# A minibinder against a Streptomyces HPF/RaiA protein

Our target was a ribosome-associated protein of the HPF/RaiA family, from Streptomyces. The site was a mostly helical surface, where arginines lay among tryptophans, a valine and several polar or acidic side chains.

The target sequence: MAEGDGVAGRGIRVRLDGSASNNDVAALKAWLEREKPLDDRVRDGQLQILERPRAGGPPGHMGAGMEILLVVIGAGAEAVFRELLDQTRRAVDAWLENRRRVESGDSPEARVDPVNPDQG

The starting minibinder: QEDRRISEEEYRRLSEAMERELKRLRRAGEQGEALYELFDLYELATYVYRRNSSYDEFLALAEKFAAKV

All structures and binding changes here came from a computational model, and none was measured. Each mutant was compared with the baseline, meaning the best design up to that point.

## The first helix and target Val102

Aspartate in place of binder Lys23 shifted predicted binding very unfavorably. The lysine had rested against target Val102, and the mutant could not be placed reliably. Aspartate lacks lysine's long hydrocarbon stem, so it probably offered the valine charge instead of nonpolar cover.

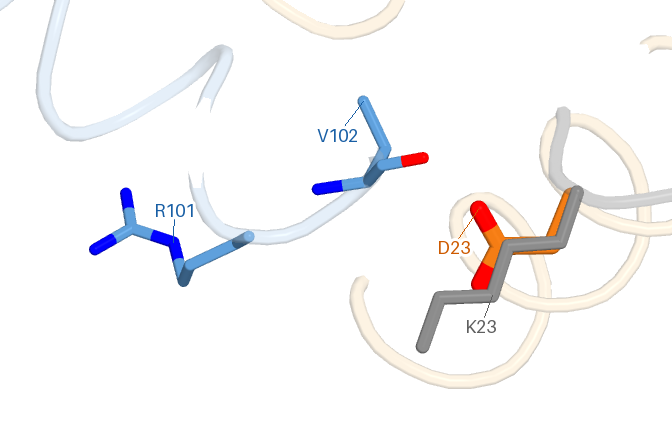
Aspartate (orange) in place of Lys23 (gray), overlaid on the baseline pose, with target Arg101 and Val102 in blue. These views use one predicted model apiece and draw its polar contacts as dashes; the discussion ignores those that don't recur across predictions.

Taken alone, histidine in place of binder Leu22 was expected to bind far less tightly than the baseline. Leucine had also touched target Val102, and no dependable arrangement emerged without it. A polar ring may have been a poor partner for the valine's methyl groups.

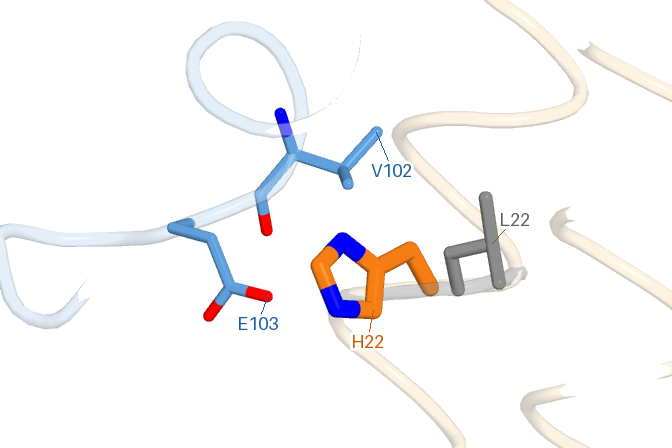
Histidine in place of Leu22, overlaid on the baseline pose, near target Val102 and Glu103.

## Along the second helix

With glutamine in place of binder Phe39, computed affinity came out about even, and phenylalanine stayed. The ring had packed against target Arg99 and Val102, which glutamine only grazed. Binder Tyr42 lost its hydrogen bond to target Arg101, but binder Glu19 and Arg26 gained packing against target Arg101 and Val102 respectively, perhaps compensating.

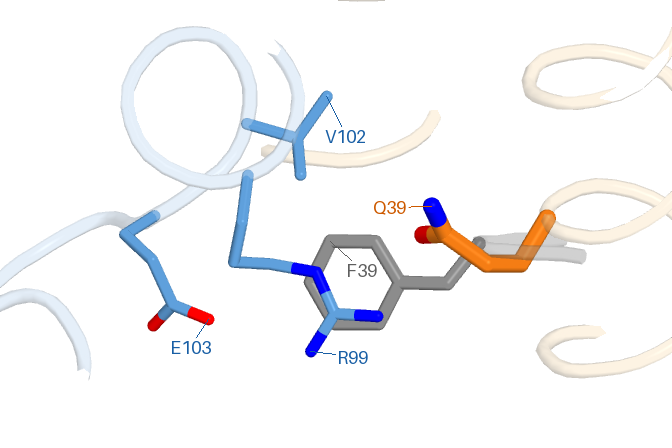
Glutamine in place of Phe39, beside target Arg99, Val102 and Glu103.

The predicted outcome of arginine in place of binder Tyr36 was a loss. Tyrosine had hydrogen-bonded to target Ser21 and Asp24 while lying against Asn23 and Asp24. Although arginine could in principle pair with that aspartate, the mutant found no convincing position.

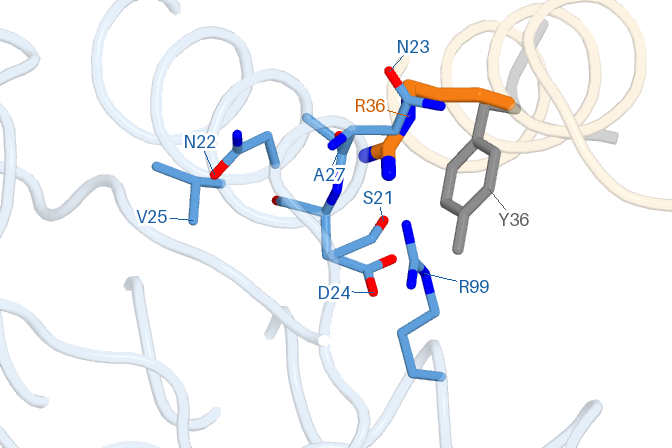
Arginine in place of Tyr36, overlaid on the baseline pose, near target Ser21, Asn23 and Asp24.

Glutamate in place of the same Tyr36 was predicted to make a poorer binder, again with uncertain placement. Repulsion from target Asp24 was possible, but since both charges fared worse, losing the ring and its hydroxyl seemed the simpler explanation.

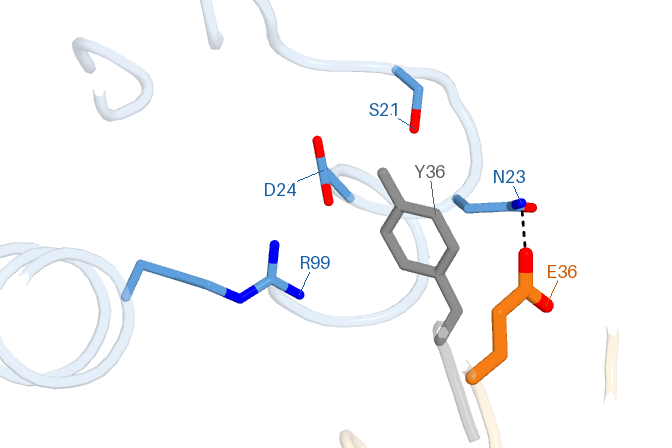
Glutamate in place of Tyr36, with target Ser21, Asn23, Asp24 and Arg99.

Aspartate in place of binder Glu43 shifted modelled binding favorably and entered the baseline. Like glutamate, it packed against target Trp31, hydrogen-bonded to Trp95 and formed a salt bridge with Arg99. It added a hydrogen bond to target Asn98, while binder Tyr42 lost its bond to target Arg101. A side chain one carbon shorter apparently seated the same charge better.

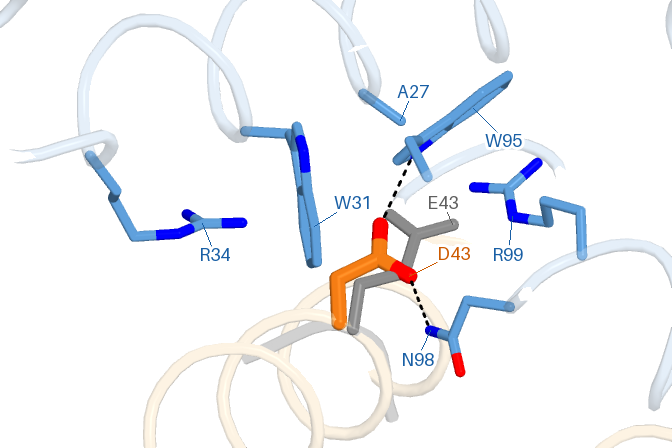
Aspartate in place of Glu43, among target Trp31, Trp95, Asn98 and Arg99.

## Facing the target helix from Trp95 to Val102

The mutant with tyrosine in place of binder Glu19 was expected to hold the target far less tightly than this new baseline. Glutamate had leaned on target Val102, whereas the mutant had no trustworthy pose. The ring may have been too bulky there.

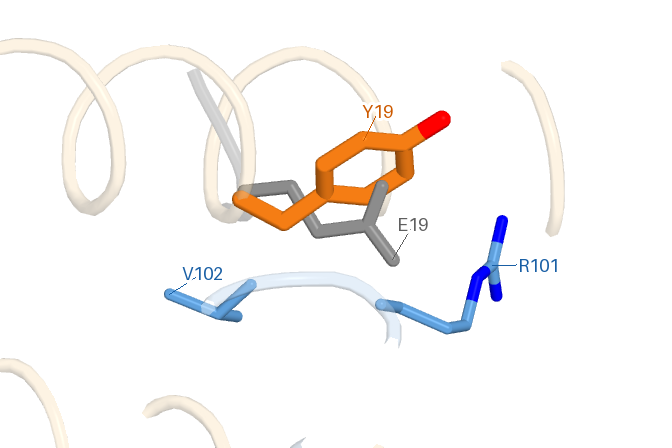
Tyrosine in place of Glu19, next to target Arg101 and Val102.

With glutamine in place of binder Phe39, now alongside Asp43, predicted affinity fell far behind. The ring that had covered target Arg99 and Val102 was gone, and the complex became uncertain. Notice that this replacement had been neutral alongside Glu43, so its cost depended on the surrounding design.

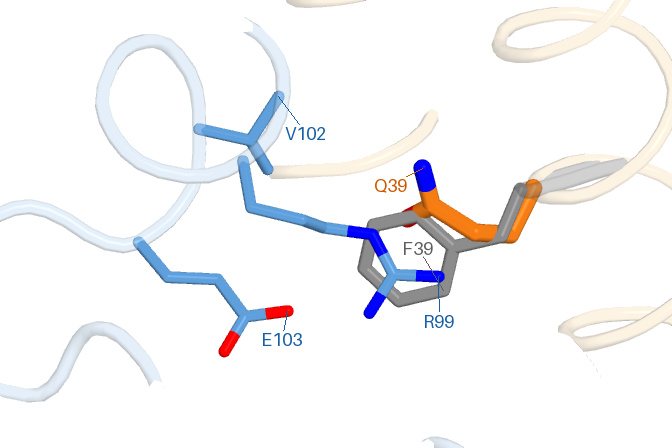
Glutamine in place of Phe39, overlaid on the baseline pose, by target Arg99, Val102 and Glu103.

Tyrosine in place of binder Asp43 brought a large loss in modelled engagement. No reliable structure remained to inspect, but a large neutral ring could not reproduce the salt bridge to target Arg99, and it may have crowded Trp31 and Trp95.

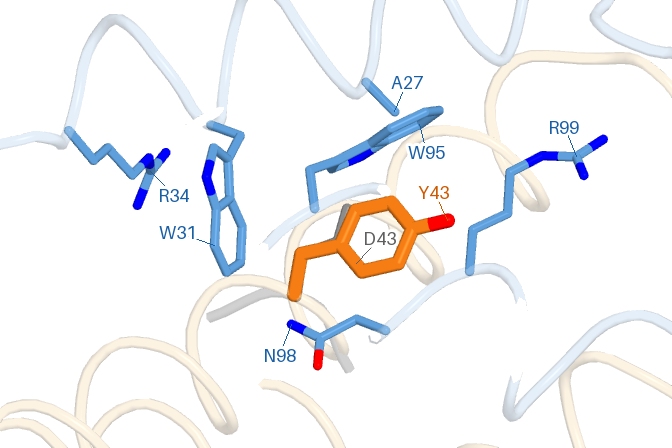
Tyrosine in place of Asp43, with target Trp31, Trp95, Asn98 and Arg99.

Phenylalanine in place of binder Tyr42 was predicted to leave us a poorer binder. Both rings packed against target Asn98 and Val102, and binder Tyr11 even gained a hydrogen bond to target Arg101. The contacts did not explain why removing the hydroxyl hurt.

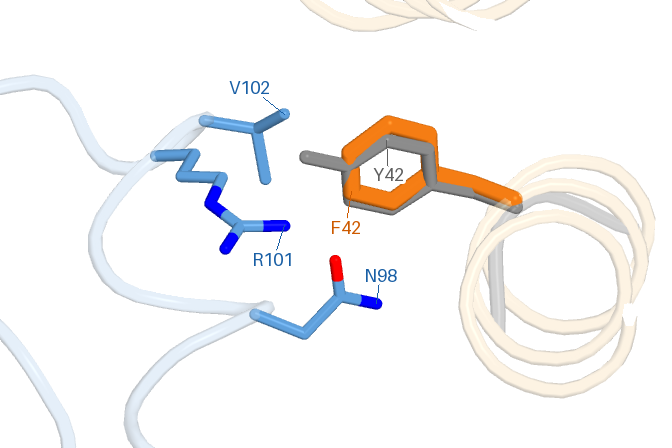
Phenylalanine in place of Tyr42, beside target Asn98, Arg101 and Val102.

Arginine in place of binder Tyr42 moved computed binding sharply downward. It removed the aromatic cover for target Asn98 and Val102 and left the placement in doubt. Positive charge near target Arg99 and Arg101 plausibly added to the cost.

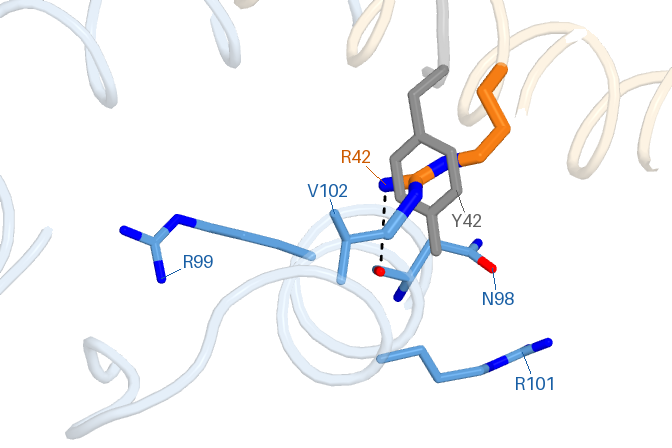
Arginine in place of Tyr42, near target Asn98, Arg99, Arg101 and Val102.

On its own, isoleucine in place of binder Phe39 was expected to loosen binding. It only brushed target Arg99 and no longer reached Val102, although binder Arg51 gained a salt bridge with target Glu35. Isoleucine branches close to the backbone, which may have suited this helical position poorly.

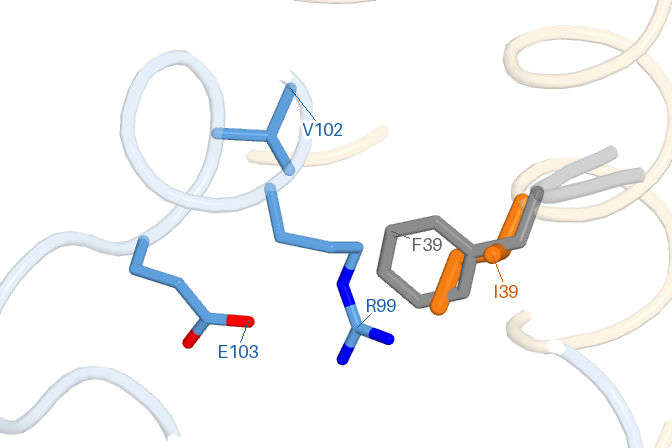
Isoleucine in place of Phe39, with target Arg99, Val102 and Glu103.

Predicted affinity with valine in place of binder Asp43 came out far behind, and no credible complex formed. Valine is close to aspartate in size but could not hydrogen-bond to target Trp95 and Asn98 or pair with Arg99. Together with the tyrosine result, this suggested that the carboxylate itself mattered.

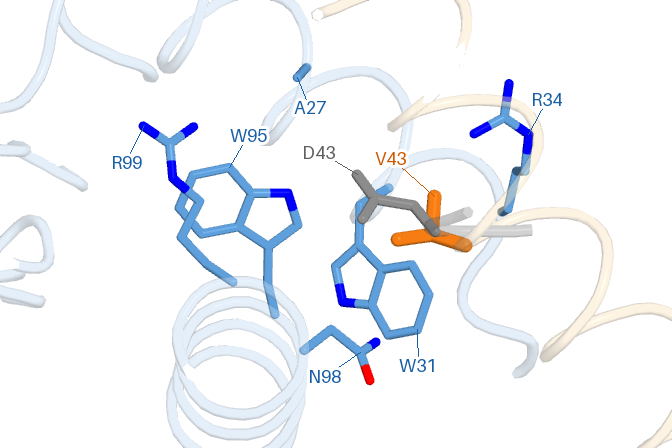
Valine in place of Asp43, amid target Trp31, Trp95, Asn98 and Arg99.

## Around target Arg34 and Asn23

The modelled outcome of glutamine in place of binder Leu44 was an improvement, and it was carried forward. Both side chains lay against target Arg34. Elsewhere, binder Gln31 gained a backbone hydrogen bond with target Asn23, and binder Thr46 lost its packing against target Trp31. An amide may have been a better neighbor for the charged arginine, though the distant changes could also have contributed.

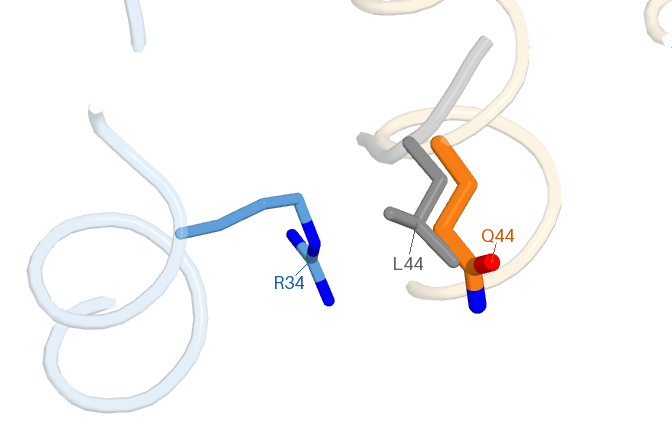
Glutamine in place of Leu44, beside target Arg34.

Isoleucine in place of Gln31, in a binder loop, was predicted to leave binding about unchanged, so glutamine stayed. The backbone hydrogen bond with target Asn23 gave way to a glancing contact, suggesting that this bond carried little weight.

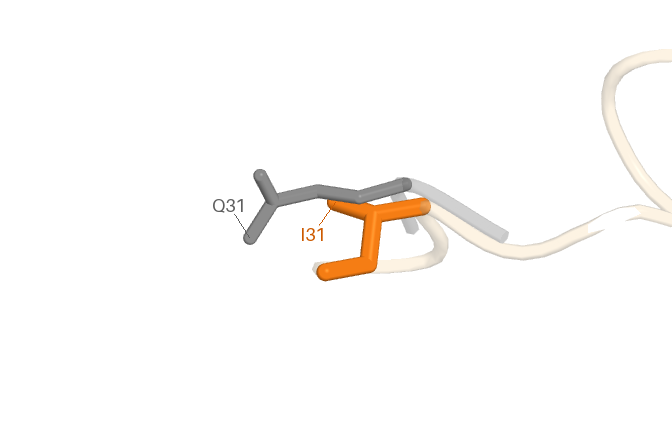
Isoleucine in place of Gln31, with no target residue near enough to be drawn.

## Beside target Arg99

Glutamine in place of binder Phe39, in the baseline holding Asp43 and Gln44, shifted predicted binding very unfavorably. It lost target Arg99 and scarcely reached Val102. Binder Tyr36 also lost its packing against target Asn23 and Asp24 and its hydrogen bond to Asp24, so the disturbance seemed to spread along the helix.

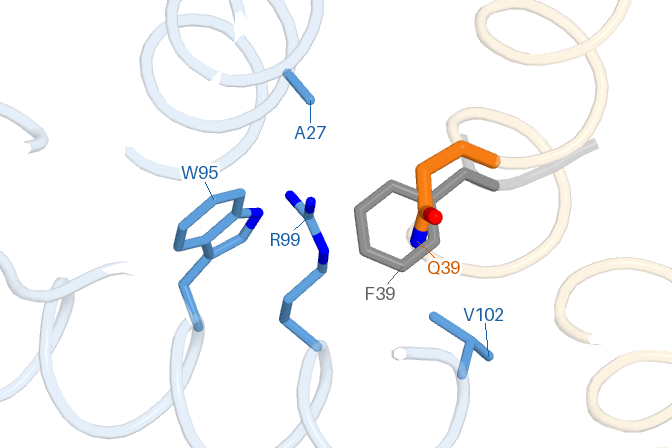
Glutamine in place of Phe39, with target Ala27, Trp95, Arg99 and Val102.

Taken alone, leucine in place of binder Phe39 was expected to bind far more tightly than the baseline, and it was kept. It preserved the packing against target Arg99 but gave up Val102, so contacts alone did not explain the gain. Leucine favors helices and branches farther out than isoleucine, and it may have fitted the arginine's hydrocarbon stem better.

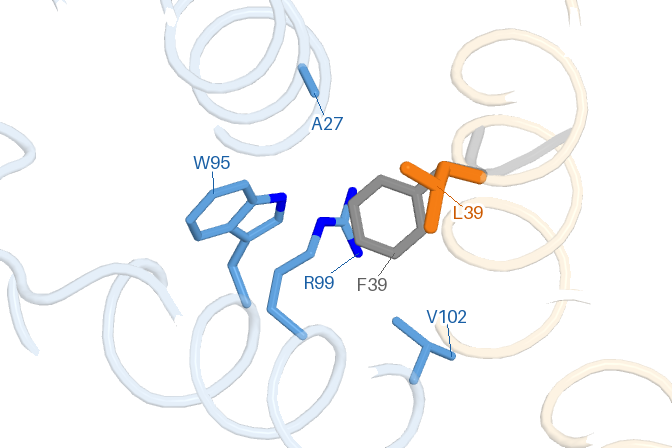
Leucine in place of Phe39, with target Ala27, Trp95, Arg99 and Val102.

## The whole interface

The best design overall combined leucine in place of Phe39, aspartate in place of Glu43 and glutamine in place of Leu44. It was predicted to bind far better than the start, with a confidently modelled interface.

Its sequence: QEDRRISEEEYRRLSEAMERELKRLRRAGEQGEALYELLDLYDQATYVYRRNSSYDEFLALAEKFAAKV

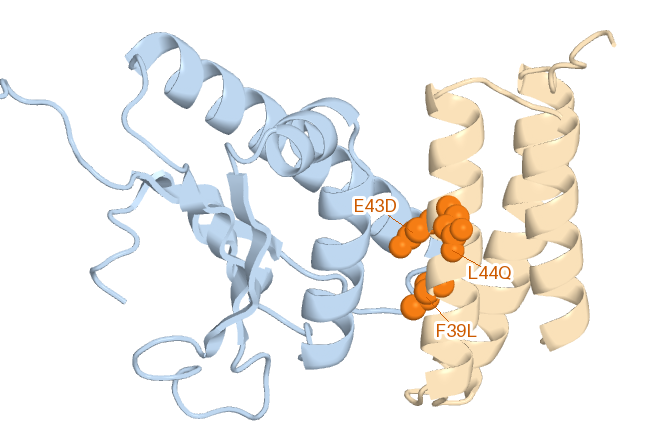
The final complex, with the target pale blue, the binder pale orange and side chains that differ from the start as orange spheres.

So what did this target want? On the binder's second helix, the predictions favored a short acid at 43, facing target Trp31, Asn98 and Arg99, with leucine at 39 and glutamine at 44. They preferred tyrosine at 36 and 42 to the alternatives tried. On the first helix, they favored keeping Glu19, Leu22 and Lys23 around target Val102. Binder Asp40 and Arg50 formed salt bridges with target Arg34 and Glu35 respectively, but neither was varied, while binder position 31 tolerated isoleucine.

The predictions argued against a ring at binder position 19 or 22, a short acid at 23, either charge at 36, positive charge at 42 and an uncharged side chain at 43. At 39, they disfavored isoleucine and, once Asp43 was present, glutamine, a reminder to judge each replacement in the design that will carry it.